Nanobody variants against a bacterial DUF5615 domain-containing protein

The surface covered on this bacterial DUF5615 domain-containing protein combined helices, loops and parts of strands, with aromatic side chains set among polar and acidic ones.

Target sequence: MKPRFLLDENVSLNVQTQLKRLGNEIVVLAVGDPDAPSKGTQDPEILLWLEANDFILVTENRRTMPDHLTRHYEEGHFVPGILWIRPRTSLGRIVETLFQLWLSSEHEQFLHRNEFIP

Starting nanobody: QVQLQESGGGLVQAGGSLRLSCTTSGRTSSILRVSWFRQAPGEEREFVGAIIVAGDRTYYADSVKGRFTISRDNAKNTFYLQMNSLKTEDTAVYYCAALAAVIVGGEILFKDYWGQGTQVTVSS

Every structure here was computed, and every judgment of binding came from a predicted interface, not a measurement. Numbering runs sequentially along each chain rather than by an antibody scheme. All changes were in the binder, and each candidate was made from and compared with the best design so far.

The first candidate carried Y59P+L99I, in CDR2 and CDR3. The starting design could not be placed reliably on the target, so the old contacts were unknown. The predicted outcome was a loss of binding. This candidate's placement was also uncertain, leaving the loss unexplained, and it was dropped.

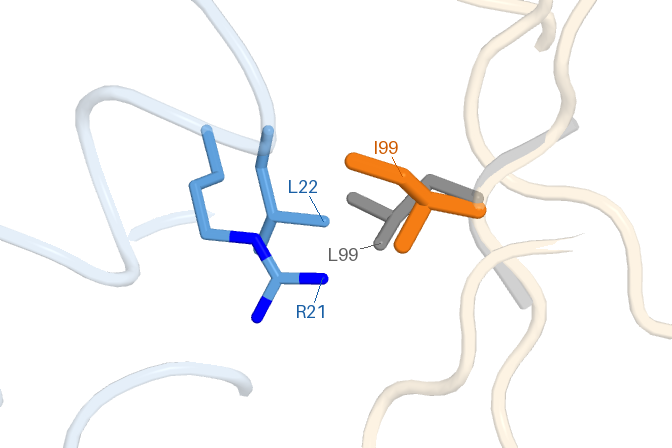
L99I near target R21 and L22, with the old binder laid onto the new pose, the old side chain gray, the new one orange and target residues blue. In every panel, a dashed line is a polar contact in that particular model; the text follows the consensus of the predictions, so the two can differ.

I108L+K111I changed two CDR3 residues whose contacts were likewise unknown. The model said the pair strengthened the interface, and it became the best design so far. Binder L108 lay against target P66 and D67, while I111 grazed target N114. Either change could have helped settle the pose.

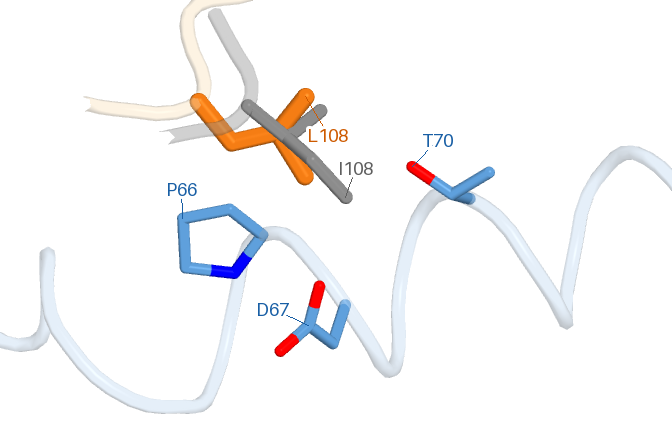
I108L beside target P66, D67 and T70.

R33Y+F110Y introduced two tyrosines. In CDR1, R33 had packed against target Y73 and H112, hydrogen bonding to the former and to the latter's backbone. In CDR3, F110 had covered target P66, L69 and T70, its backbone bonded to target N114. Predicted binding became much weaker, and the pair was dropped. No reliable pose remained; crowding by either tyrosine was one possible cause.

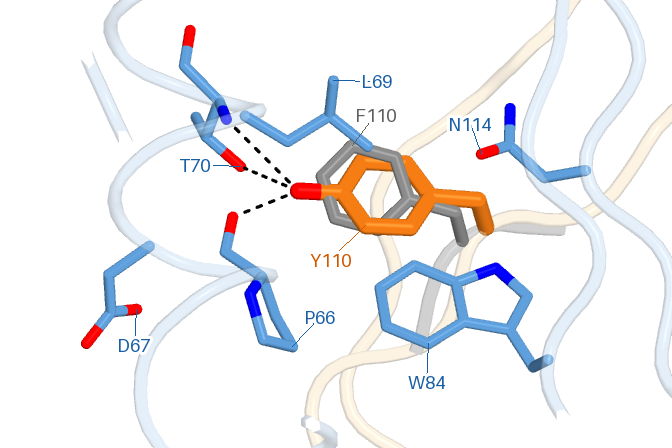
F110Y among target P66, L69, T70, W84 and N114.

G55N+L108K replaced a CDR2 glycine with no consistent contact and the leucine on target P66 and D67. The computed binding call was a large improvement, and both changes were carried forward. N55 rested on target G76 and hydrogen bonded to its backbone, while K108 stayed on target P66 and formed a salt bridge with D67. Binder L32 gained target T70, and binder F110 shifted from target P66 and T70 to Y73 and I82. Both new polar contacts plausibly helped, though their shares could not be separated.

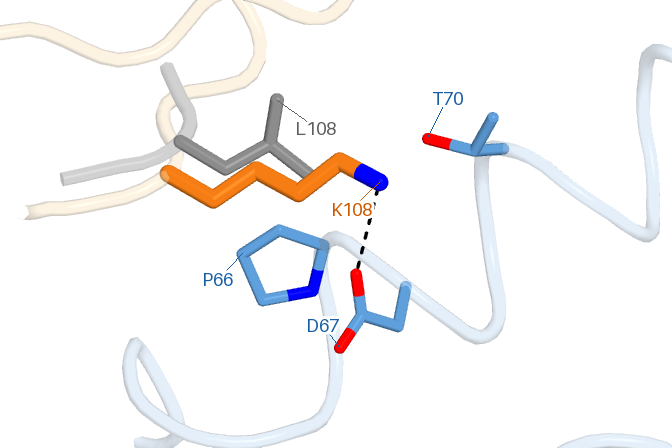
L108K beside target P66, D67 and T70.

L109M+I111T altered CDR3 residues that only brushed target R62 and N114, respectively. The predicted outcome was no real change in binding, and neither was kept. M109 found no lasting partner and T111 remained marginal, suggesting that these side chains contributed little directly.

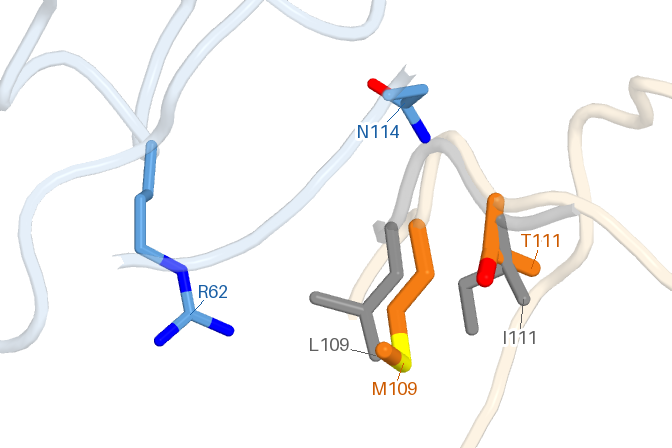
L109M+I111T near target R62 and N114.

A50T+F110N changed a CDR2 alanine lacking steady contact and the ring lying against target L69, Y73, I82 and W84. The model left the interface about as strong, and the best design so far stood. T50 reached target H112. N110 touched target P66 and L69, hydrogen bonded to T70 and kept the backbone bond to N114. These gains may have offset the missing ring.

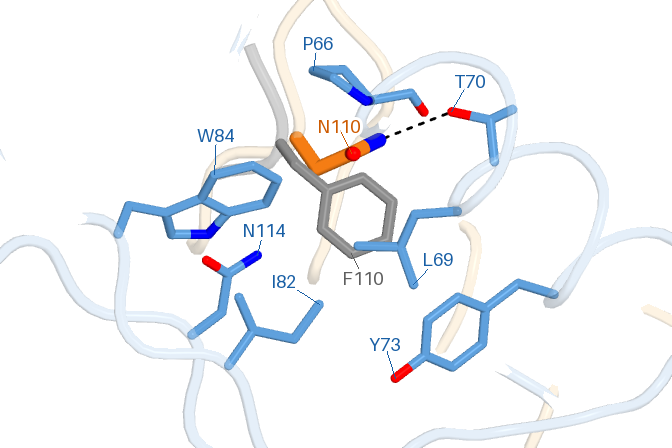
F110N among target P66, L69, T70, Y73, I82, W84 and N114.

L32I+E107M replaced the CDR1 leucine on target T70 and Y73 and the CDR3 glutamate salt-bridged to target R62. The expected effect was much weaker binding, and the pair was discarded. The binder could no longer be placed with confidence. Isoleucine's branching near the backbone or the lost charge might have been responsible.

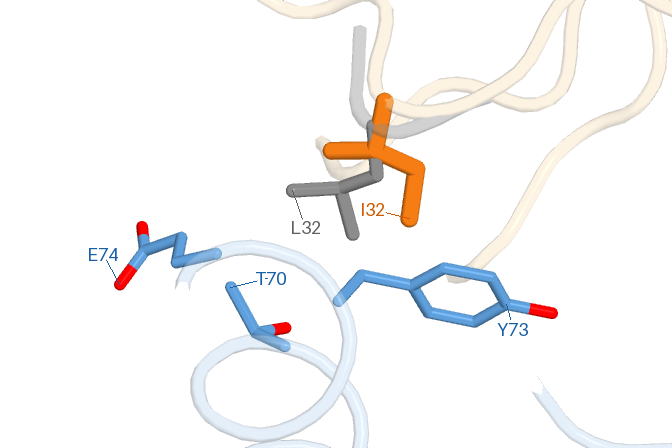
L32I beside target T70, Y73 and E74.

R33G+I52V removed the arginine on target Y73 and H112 and shortened a CDR2 residue on target Y73 and G76. The computed call was essentially unchanged binding, and neither change was retained. G33 made no steady contact, V52 kept only target G76, and binder K108 added packing on target D67. The arginine's hydrogen bonds were apparently dispensable.

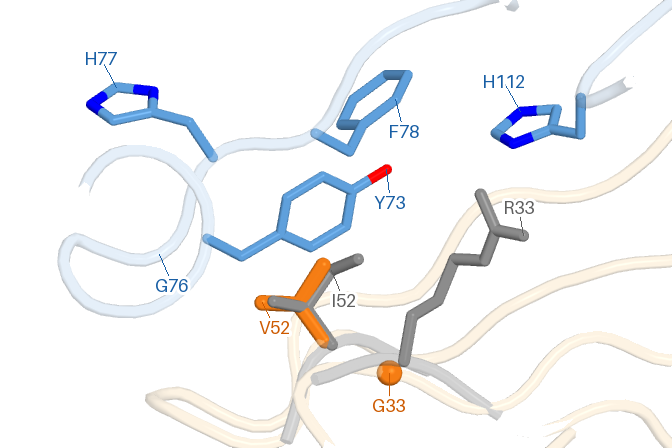
R33G+I52V near target Y73, G76, F78 and H112.

L32I+R33T changed CDR1 neighbours that together covered target T70, Y73 and H112. The predicted outcome was a large loss of binding, and the candidate was set aside. Both new residues touched only target Y73, and binder N55 lost its hold on target G76. Two adjacent side chains branching near the backbone may have shifted the binder. L32I had now accompanied two large losses, although never alone.

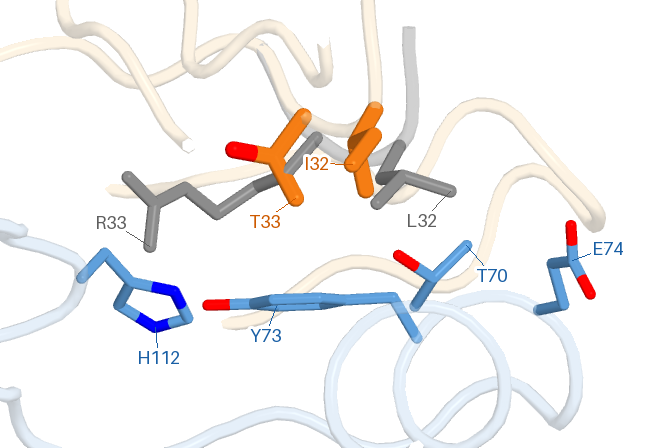
L32I+R33T beside target T70, Y73, E74 and H112.

N55G+R57S replaced the CDR2 residues that bonded to the target's G76 backbone and salt-bridged to its E51. According to the model, the interface weakened, so the pair was dropped. G55 had no stable partner and S57 merely skimmed target G76. Losing one or both polar anchors was the likely reason.

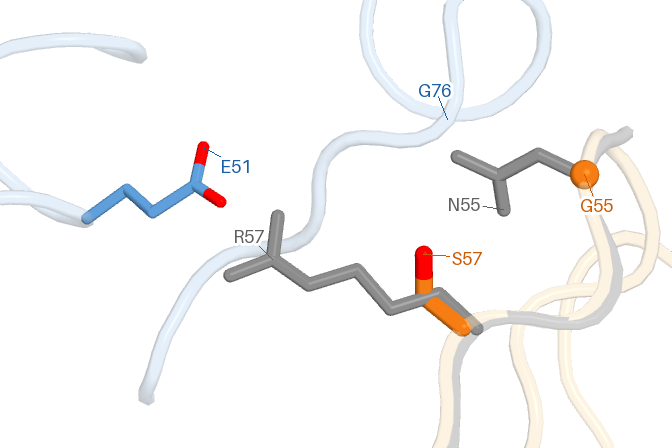
N55G+R57S near target E51 and G76.

I52Y+I111S changed the isoleucine against target Y73 and G76 and the one grazing target N114. Binding was expected to be far weaker, and neither change was kept. No dependable pose emerged. Since position 111 had tolerated polar threonine, excess bulk at 52 seemed the likelier cause.

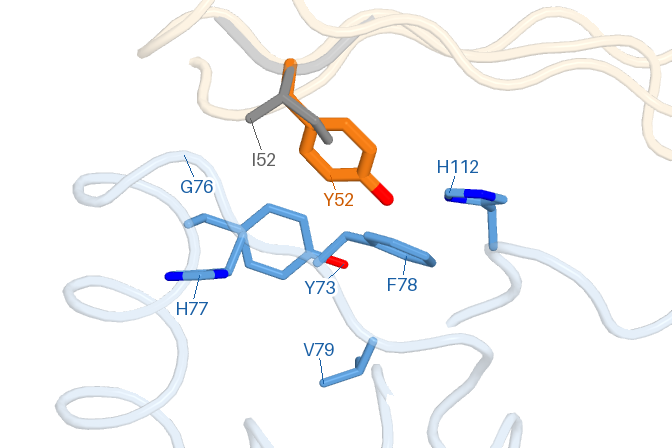
I52Y near target Y73, G76, F78 and H112, with the variant laid onto the earlier design's pose.

L32F+E107W put aromatics in place of the leucine on target T70 and Y73 and the glutamate paired with target R62. The computed call was greatly weakened binding, and the candidate was dropped. F32 additionally reached target E74, while W107 lay against target R62 without a salt bridge. Binder F110 traded target Y73, I82 and W84 for P66 and T70, suggesting that the added bulk displaced CDR3.

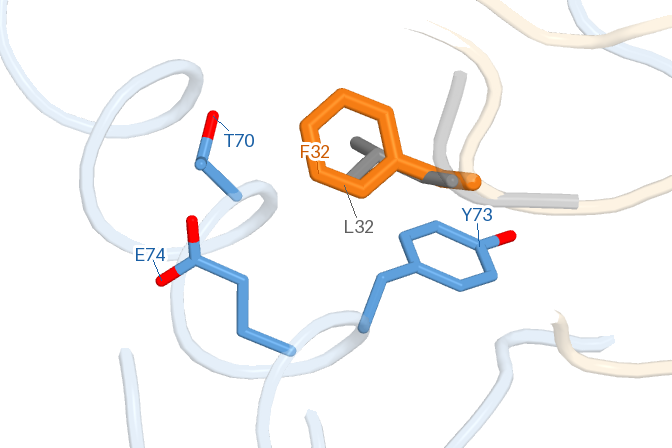
L32F beside target T70, Y73 and E74.

R33S+Y59I replaced the arginine on target Y73 and H112 and the CDR2 tyrosine on target F78 and H112. The predicted outcome was a gain in binding, making this the best design so far. S33 touched target Y73 and I59 touched target F78. Binder R57 and K108 added packing on target F78 and D67, respectively, while binder E107 lost its salt bridge. Smaller side chains may have let the loops seat more closely.

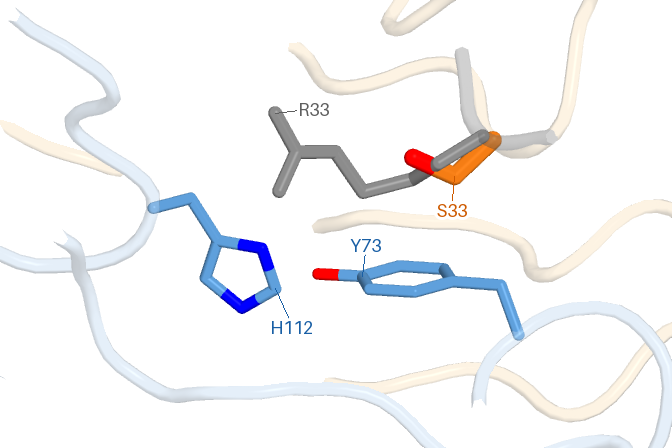
R33S beside target Y73 and H112.

R57Q+L99F changed the arginine engaging target E51, G76 and F78 and the CDR3 leucine on target Y73. The model rated the interface about the same, and the pair was not adopted. Q57 kept only faint contact with those partners, while F99 spanned target Y73 and N114. Extra packing may have balanced the lost salt bridge.

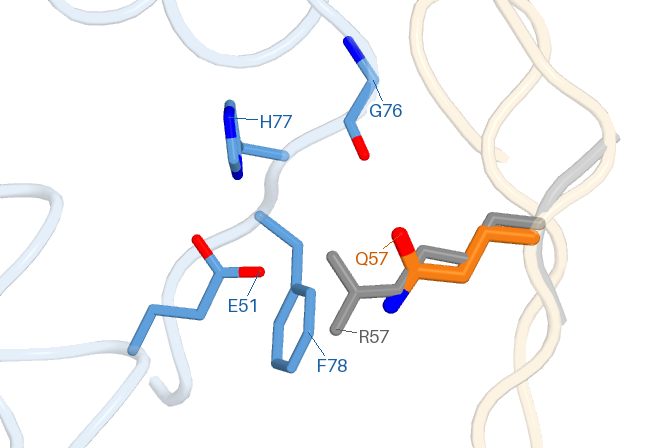
R57Q near target E51, G76, H77 and F78.

A101N+K108R replaced the CDR3 alanine on target T70 and the lysine on target P66 and D67. Predicted binding became neither stronger nor weaker, and the best design so far stood. R108 preserved the salt bridge, and N101 hydrogen bonded to target T70 and the P66 backbone. Those bonds perhaps only repaid the cost of taking polar groups out of water.

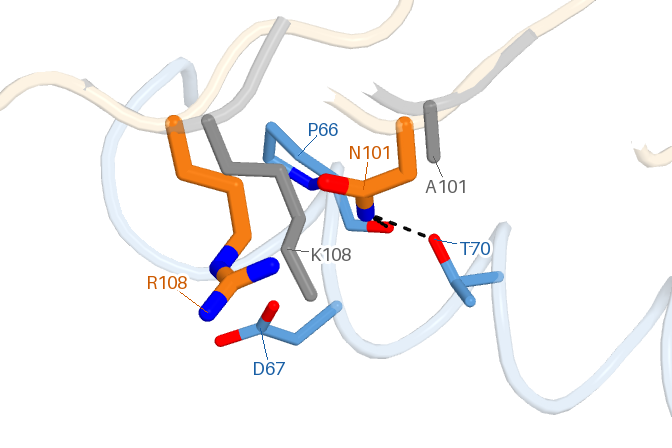
A101N+K108R beside target P66, D67 and T70.

The best design overall differed from the start by R33S+G55N+Y59I+I108K+K111I, with a confidently modelled interface and far better predicted binding.

Final sequence: QVQLQESGGGLVQAGGSLRLSCTTSGRTSSILSVSWFRQAPGEEREFVGAIIVANDRTIYADSVKGRFTISRDNAKNTFYLQMNSLKTEDTAVYYCAALAAVIVGGEKLFIDYWGQGTQVTVSS

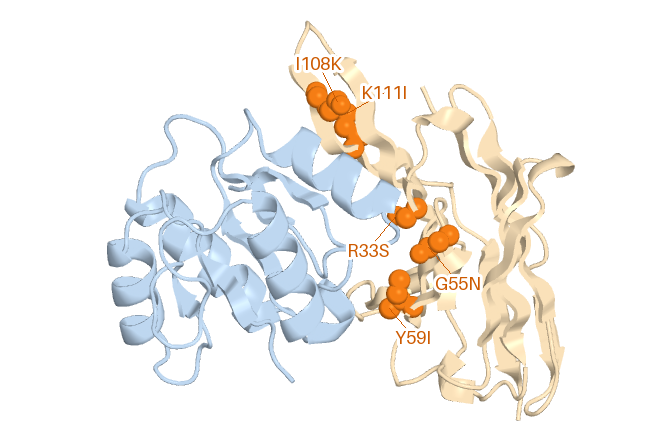
The whole final complex, with the target pale blue, the binder pale orange and side chains that differ from the start as orange spheres.

The predictions favored a binder that surrounded target Y73 with moderately sized hydrophobic residues, L32, I52 and L99, alongside small S33. They favored polar N55 at the target's G76 backbone, I59 on target F78, and lysine or arginine at 108 facing target D67. Binder R57 paired with target E51 and binder F110 covered target L69 and Y73, though each tolerated an amide side chain alongside another change. Backbone bonds joined binder 110 to target N114 and binder F47 to target E108, while framework F37 and F47 covered target H112. Because changes came in pairs, the cautions remained inferences: the predictions disfavored isoleucine or phenylalanine at 32, hydrophobic replacements at 107, tyrosine at 33, 52 or 110, and stripping the polar contacts from 55 and 57 together.